Nanobody mutations on the surface of TusB

The surface we are looking at belongs to TusB, a protein from Enterobacterales. It is a short strand with loops and helices on either side, and it mixes nonpolar side chains, charged groups and exposed backbone. A nanobody covers it.

The target sequence is: MLHTLRHSPFQCDFSALLRMLGPDDDLLMLEDGVIAALSATESLRALQASGAALFALGDDLVARGLSRYIPVEIRLVDYNGFVALAVKNPQQMVW

The starting nanobody is: QVQLVESGGGLVQPGGSLRLSCAASRSFSRKTIIGWYRQAPGKERESVASHSDIGAPRYADSVKGRFTISRDNAKNTVYLQMNSLKPEDTAVYYCTTSYFSSIDESWGQGTQVTVSS

Co-folded model of the target and the binder:
């Protein structure tokens, strides 16, 4: 399943997202959701523990000045990469 | 399809240095993401370093301050400078490329790095 996180973990039901994420899932962080990927945060540690593949939209990181605070494990994509994730996953959930 | 060939691995004493090279069969673009992964025997493959055009290089915590990723676009080559090597750095090192526009990755065949006294 593809999960898209558009809101900061402080502005959505992040615990519900964490309960649904598993090793077969992809998570794309975009818009304010890229805040969940910041190094040395509890949100990042929890996401990494889920076993899901973690992606972030590069343009949203650049726009927020966050590119240097994202750990090496987070895959970066553009909007075409987002389309590739959507094609891969028959079901999607928005957060 | 990009072909990647790693070189520069070998046996080195603790505290030593190695420079890994990765030659690509095609030119890198602004959308190219270059990476290094490593896999030690009996362990899962892990990200070591990543380089793209949208920011500073990113590193695993275990190698920060010791390893430096760089690229030479004129030579279609990626480098990993590894300093202050430890026995824990012993692994097969793989060069990778991907693109912002895709989720697929291209991988080299790997080069062995052994750090032993």
């Amino acid at each position: 399943m593809l999960h898209t996180l558009r809101h900061s973990p402080f502005q959505c039901d992040f615990s519900a997202l964490l309960r649904m994420l598993g090793p077969d899932d992809d998570l794309l962080m975009l818009e304010d959701g890229v805040i969940a990927a910041l190094s040395a945060t509890e949100s990042l540690r929890a996401l990494q523990a889920s076993g899901a593949a973690l992606f972030a939209l590069g343009d949203d990181l650049v726009a927020r000045g966050l590119s240097r605070y994202i750990p090496v494990e987070i895959r970066l994509v553009d909007y075409n990469g987002f389309v590739a994730l959507a094609v891969k996953n028959p079901q999607q959930m928005v957060w | 399809q990009v072909q990647l060939v790693e070189s520069g691995g070998g046996l080195v004493q603790p505290g030593g240095s190695l420079r890994l090279s990765c030659a690509a069969s095609r030119s890198f673009s602004r959308k190219t993401i270059i990476g290094w992964y490593r896999q030690a025997p009996g362990k899962e493959r892990e990200s070591v370093a990543s380089h793209s055009d949208i920011g500073a290089p990113r590193y695993a915590d275990s190698v920060k301050g010791r390893f430096t990723i760089s690229r030479d676009n004129a030579k279609n080559t990626v480098y990993l400078q590894m300093n202050s090597l430890k026995p824990e750095d012993t692994a097969v090192y793989y060069c990778t490329t991907s693109y912002f526009s895709s989720i697929d990755e291209s991988w080299g065949q790997g080069t062995q790095v052994t750090v032993s006294s």

Residues are numbered sequentially along each chain, without an antibody numbering scheme. All the structures and binding outcomes here are computational estimates, and none has been measured.

At the start, the binder's I33, I54, R58 and F100 gather around the target's L76. The binder's I103 rests against a helix, while its K31 and E105 form salt bridges with the target's D78 and R75. We compare each variant with the running best, which begins as this design.

1. What G55D does to predicted binding is weaken it. The binder's glycine in CDR2 only grazes the target's S67, and with aspartate there the model finds no reliable pose. A negative charge may be unwelcome so near the target's nonpolar V62, but we have no new contacts to confirm that. We keep the starting design.

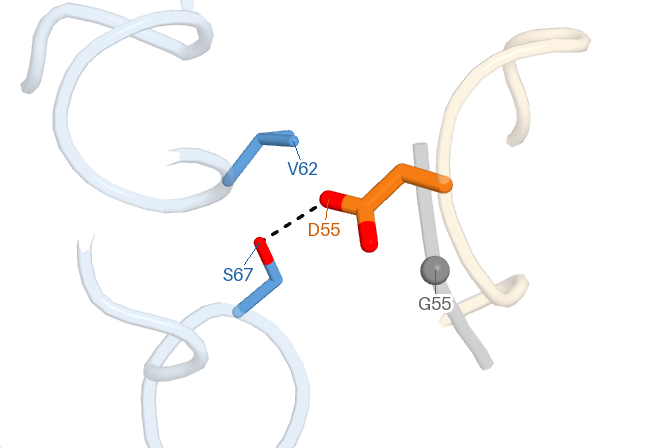
G55D near the target's V62 and S67, with the old side chain in gray, the new one in orange and target residues in blue. These views use one predicted model apiece and draw its polar contacts as dashes; some don't hold up in repeat predictions, and the text doesn't count them.

2. S101R makes the nanobody bind far worse in the prediction. The small CDR3 serine sits lightly against the target's D78, N80 and G81, whereas the arginine variant cannot be placed with confidence. Arginine might seem a natural partner for D78, but there is probably too little room for it. The serine stays.

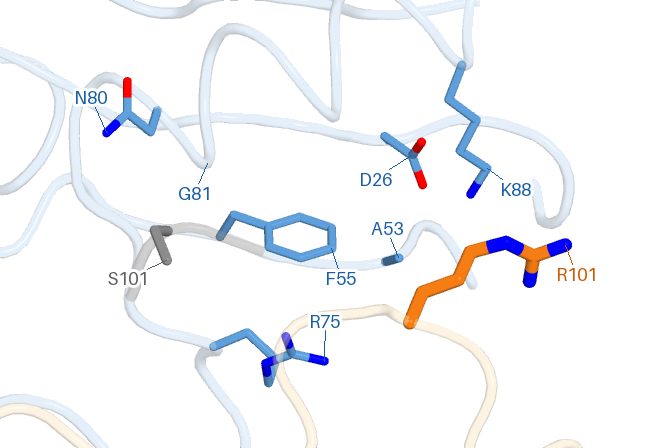
S101R laid onto the earlier design's pose, with target residues including R75, N80, G81 and K88.

3. Next comes I33Q+G55Y+S98F, and the computed verdict is a gain. The binder's Y55 now lies against the target's G58, V62 and L76, as its neighbor I54 gives up G58, V62 and a backbone hydrogen bond to S67. The binder's F98 covers the target's F55, R75 and V77, where serine only brushed R75. Its Q33 loosens from L76, while its S101 gains hydrogen bonds to the target's D78 and the backbone of G81. Two rings covering nonpolar surface are a plausible explanation, though we cannot divide the credit. All three mutations enter the running best.

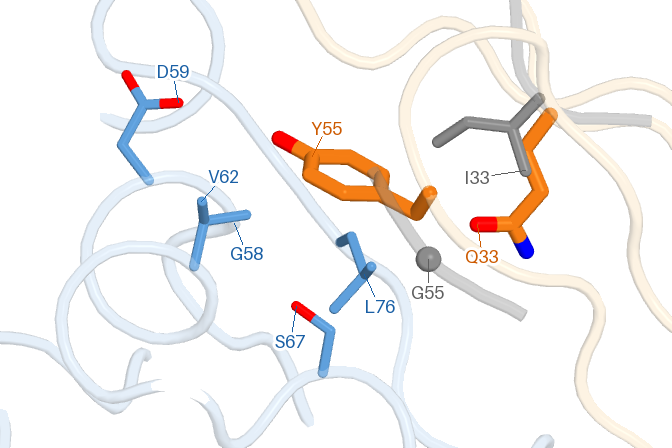
G55Y and I33Q, with the target's G58, D59, V62, S67 and L76.

4. Think of S50Q+F98I+S101H as a large downgrade to predicted binding. The binder's Q50 packs against the target's V72, but I98 no longer reaches the target's F55, and H101 loses both of serine's hydrogen bonds. The binder's K31 also switches its salt bridge from D78 to D59 on the target. The lost ring and hydrogen bonds probably outweigh the added packing, and we keep none of these mutations.

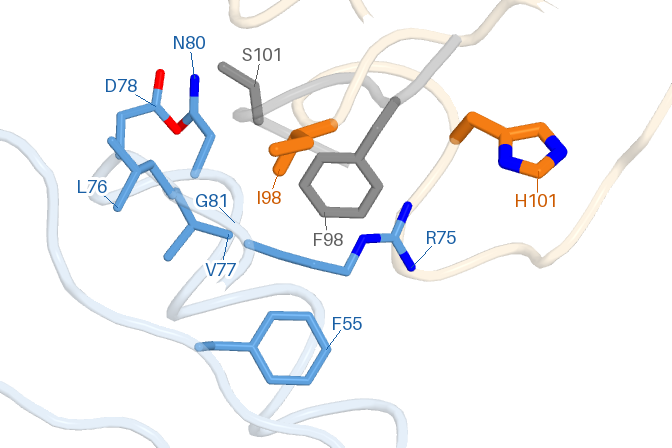
F98I and S101H, with target residues including F55, R75, V77, D78 and G81.

5. The predicted outcome for Y99N, compared with the running best, is a gain. Neither tyrosine nor asparagine at this CDR3 position makes steady contact with the target, so the contacts do not explain the result. An effect on the loop's shape is possible. N99 joins the running best.

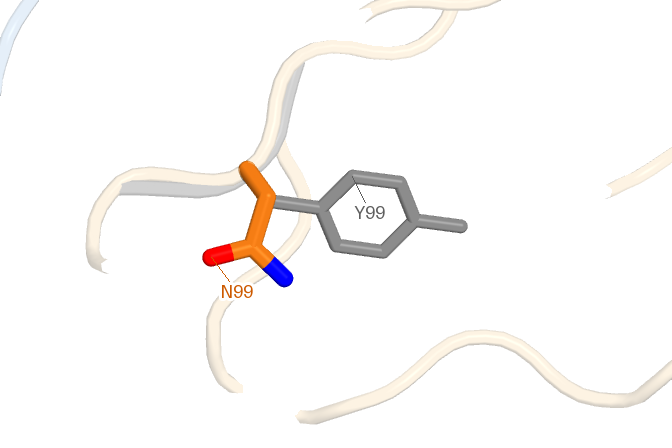
Y99N, with no target residue close enough to be drawn.

6. What R30S+Y55F+F100L does to modelled binding is leave it about as it is. The binder's position 30 stays off the target. Phenylalanine at its position 55 covers the same G58, V62 and L76 as tyrosine, suggesting that the hydroxyl matters little. Its L100 trades contact with the target's L76 for D78, keeping V77 and the backbone hydrogen bond to D78. The running best is unchanged.

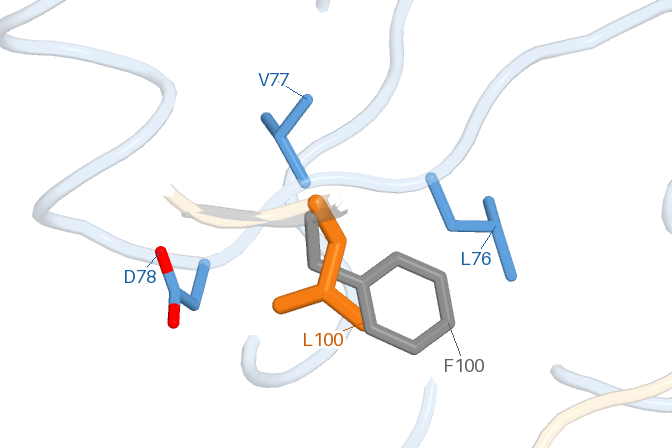
F100L beside the target's L76, V77 and D78.

7. With F28L, the nanobody is expected to bind about the same. This CDR1 position has no lasting contact with the target before or after, and one nonpolar side chain seems to serve as well as the other. We stay with F28.

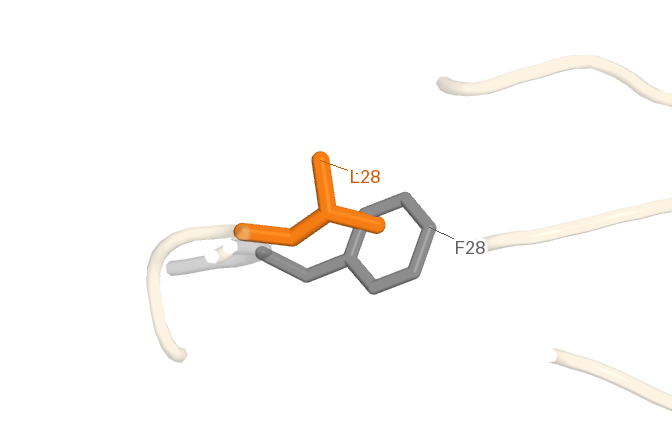
F28L, with no target residue near enough to show.

8. For S50Y+R58K+F98Y, the computed verdict is neutral. The binder's R58 hydrogen-bonds to the backbone of the target's P71 and I74 and lies across V72 and L76. Lysine gives up those contacts and bonds to the backbone of S67 and I70, while the binder's Y50 packs against V72. Its Y98 leaves the target's F55 and V77, but keeps R75 and adds packing and a hydrogen bond at L76. These exchanges may simply balance, and none is carried forward.

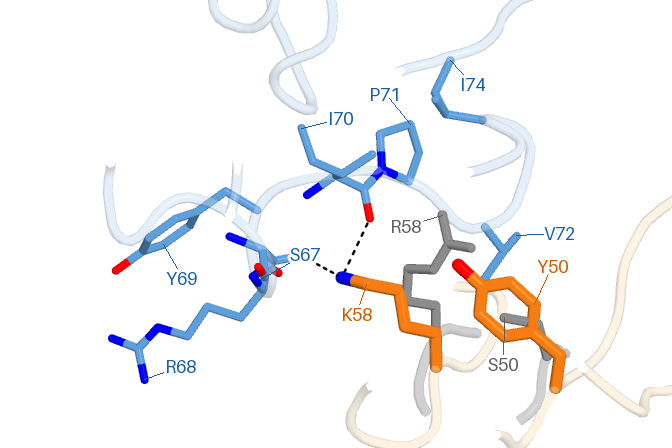
R58K and S50Y, with target residues including S67, I70, P71, V72 and I74.

9. Think of S50D+R58G+F100Y as a downgrade in the prediction. The binder's Y100 keeps phenylalanine's contacts, and its D50 meets the target's nonpolar V72, an awkward partner for a charge. Glycine at the binder's position 58 loses both of arginine's hydrogen bonds and nearly all its packing. That is the likeliest cause, although the aspartate may contribute. We set the variant aside.

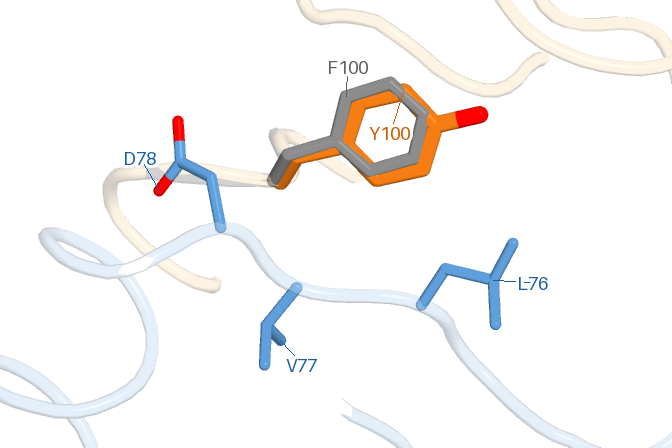
F100Y beside the target's L76, V77 and D78.

10. Against the running best, the modelled outcome for Y59F+F100I+I103M is a wash. The binder's position 59 only skims the target's V72 either way. Its I100 keeps phenylalanine's contacts and adds packing against D78. Its M103 still covers the target's A84 and L85, exchanging G81 for F55, which the binder's F98 lets go. Positions 100 and 103 appear to accept more than one sizeable nonpolar side chain. The running best stands.

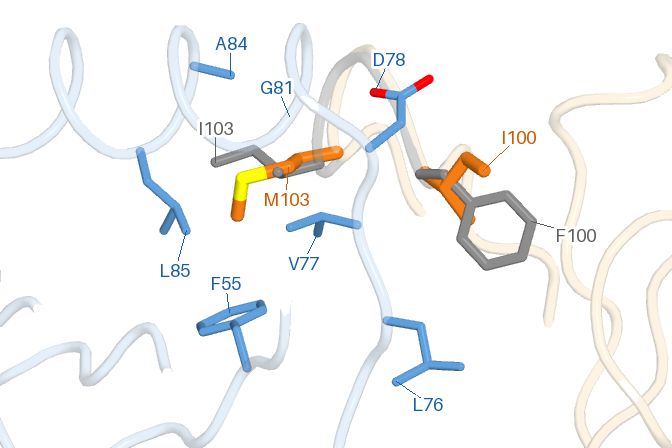
I103M and F100I, with target residues including F55, L76, V77, D78, A84 and L85.

11. What S52V does to computed binding is weaken it. Neither side chain holds a contact with the target, but the binder's nearby Y55 loses its packing against the target's G58. The branched valine may be nudging CDR2 out of position, so the effect could be indirect. We keep S52.

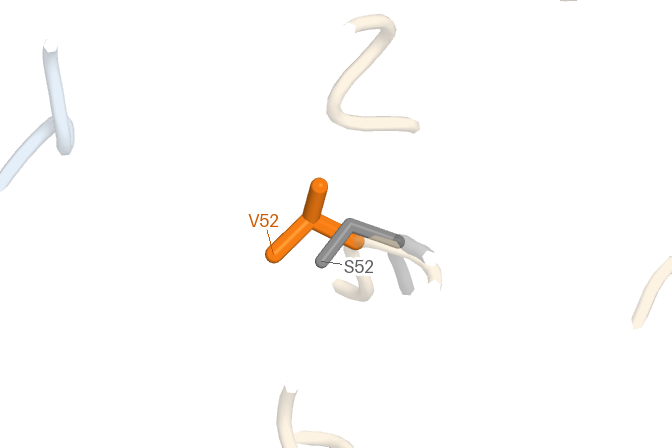
S52V, with no target residue within drawing distance.

12. R58F+F100Y+S101N is predicted to make the nanobody bind worse. The binder's F58 moves onto the target's S39, Y69, I70 and P71, but its ring cannot supply arginine's hydrogen bonds. Its Y100 shifts from L76 to D78, and its N101 keeps both of serine's hydrogen bonds while pressing against D78 and N80. New contacts from the binder's Q33 and Y37 evidently do not compensate. Losing arginine is a reasonable suspect, though not an isolated one, and the variant is dropped.

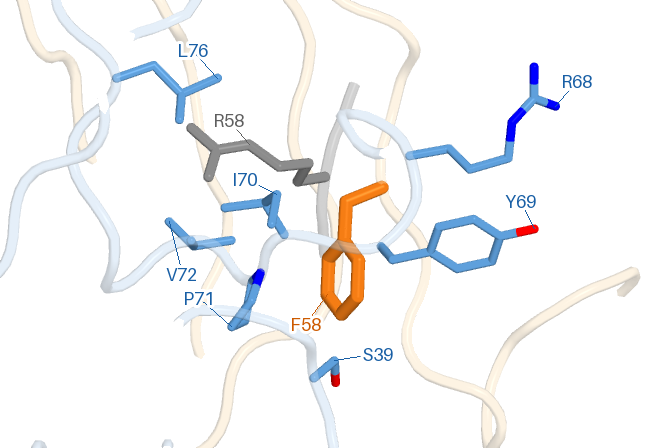
R58F, with target residues including S39, Y69, I70, P71, V72 and L76.

13. For I103P, the computed verdict is a large loss. The binder's isoleucine covers G81, A84 and L85 on the target's helix, and proline keeps G81 and L85 but loses A84. That seems a small change for so large an effect. Proline also restricts the backbone and lacks an amide hydrogen, so it may disturb CDR3 more widely. I103 stays.

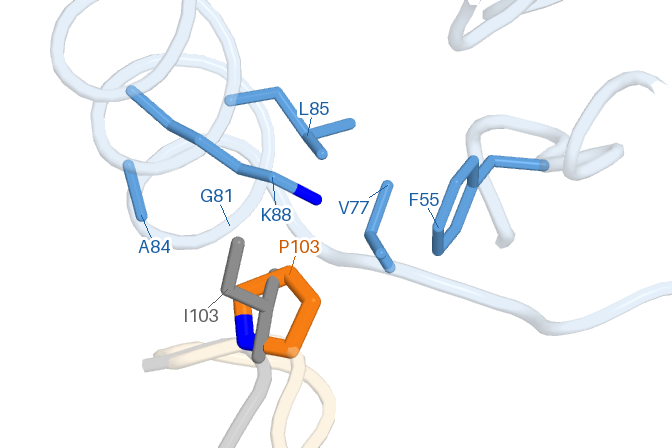
I103P, with target residues including G81, A84, L85 and K88.

14. Think of A56P+P57K+F100I as an upgrade to predicted binding. The binder's P56 rests on the target's S67, where alanine had no steady contact, and its position 57 remains off the target. Its I100 again adds packing against D78, and its Q33 gains a hydrogen bond to the backbone of L76. Since F100I also appeared in a neutral variant, moving the proline within CDR2 may be what helps, but nothing isolates it. All three mutations go into the running best.

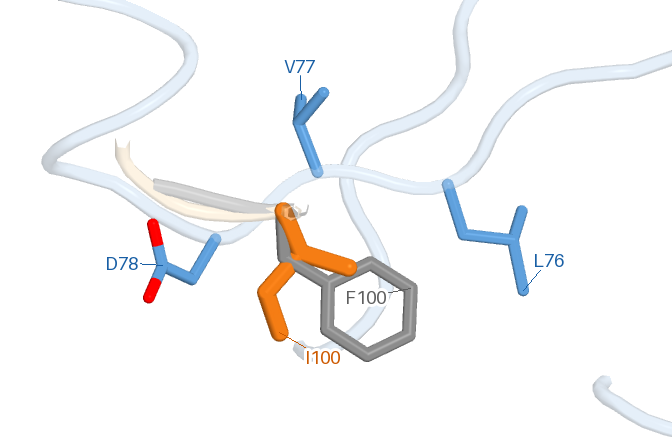
F100I beside the target's L76, V77 and D78.

15. The predicted outcome for Y55R+R58K+S101N is a large loss against the running best. The binder's R55 keeps the target's L76 but leaves G58 and V62. Its K58 again bonds to a different stretch of backbone, here S67, R68 and I70, and its N101 retains serine's hydrogen bonds. The contacts just gained by the binder's Q33, P56 and I100 disappear. R58K was tolerated in other company, which points toward the charge at position 55 or the extra bulk at 101. Nothing is carried forward.

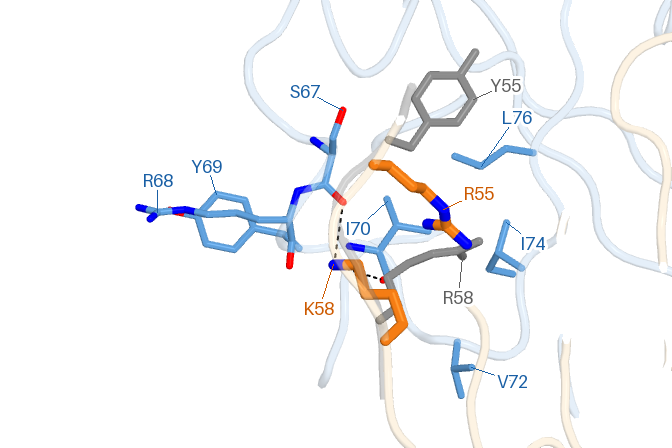
R58K and Y55R, with target residues including S67, R68, I70, V72 and L76.

16. What F98L+S101Y+I103S does to modelled binding is weaken it greatly. The binder's L98 and S103 make no steady contact with the target. Its Y101 reaches A84 but loses the hydrogen bonds to D78 and G81, and its I100 loses the backbone bond to D78. CDR2 picks up contacts with the target's D59 and D78, but CDR3 seems to have lost most of its hold. The running best remains.

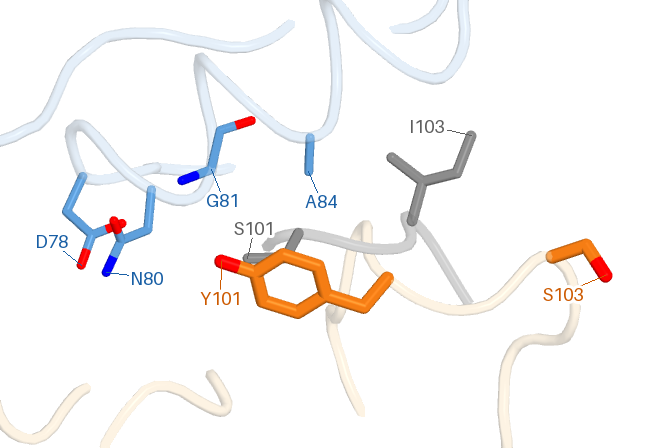
S101Y and I103S, with the old binder laid onto the new pose, near the target's D78, N80, G81 and A84.

The best design overall is variant 14, which carries I33Q+G55Y+A56P+P57K+S98F+Y99N+F100I. It is predicted to bind far better than the starting nanobody, and its interface is modelled with confidence.

Its sequence is: QVQLVESGGGLVQPGGSLRLSCAASRSFSRKTQIGWYRQAPGKERESVASHSDIYPKRYADSVKGRFTISRDNAKNTVYLQMNSLKPEDTAVYYCTTFNISSIDESWGQGTQVTVSS

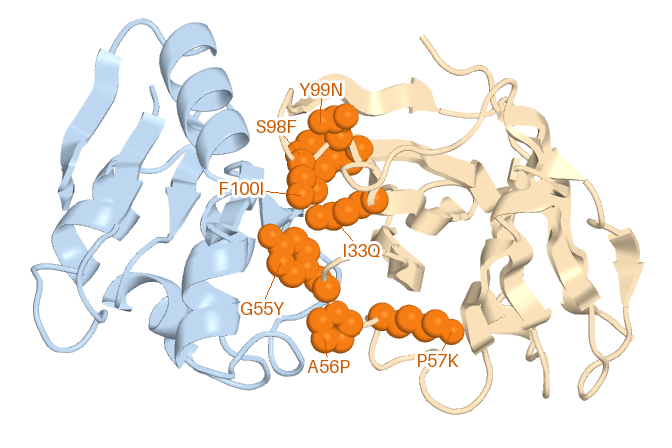
The whole final complex, with the target in pale blue, the binder in pale orange and the side chains that differ from the start as orange spheres.

So what does TusB want from a binder? The predictions favor nonpolar cover on and around its R75 to V77 strand. That means a ring at binder position 55 over the target's G58, V62 and L76, and another at 98, where phenylalanine covers the target's F55, R75 and V77. Binder positions 100 and 103 suit sizeable nonpolar side chains such as isoleucine, one on the strand and one on the helix.

Around that cover, the predictions favor polar anchors. The binder's R58 and Q33 bond to exposed target backbone, its small S101 bonds to D78 and G81, and its K31 and E105 pair with D78 and R75. They also favor N99 and the P56 and K57 pair, for less certain reasons.

The changes to avoid, on the computed evidence, are a charge at binder position 55, valine at 52, a bulky residue at 101 and proline at 103. Variants that remove hydrogen bonding at 58, the ring at 98 or the nonpolar bulk at 103 also fare worse in the predictions, although those changes only appear alongside others.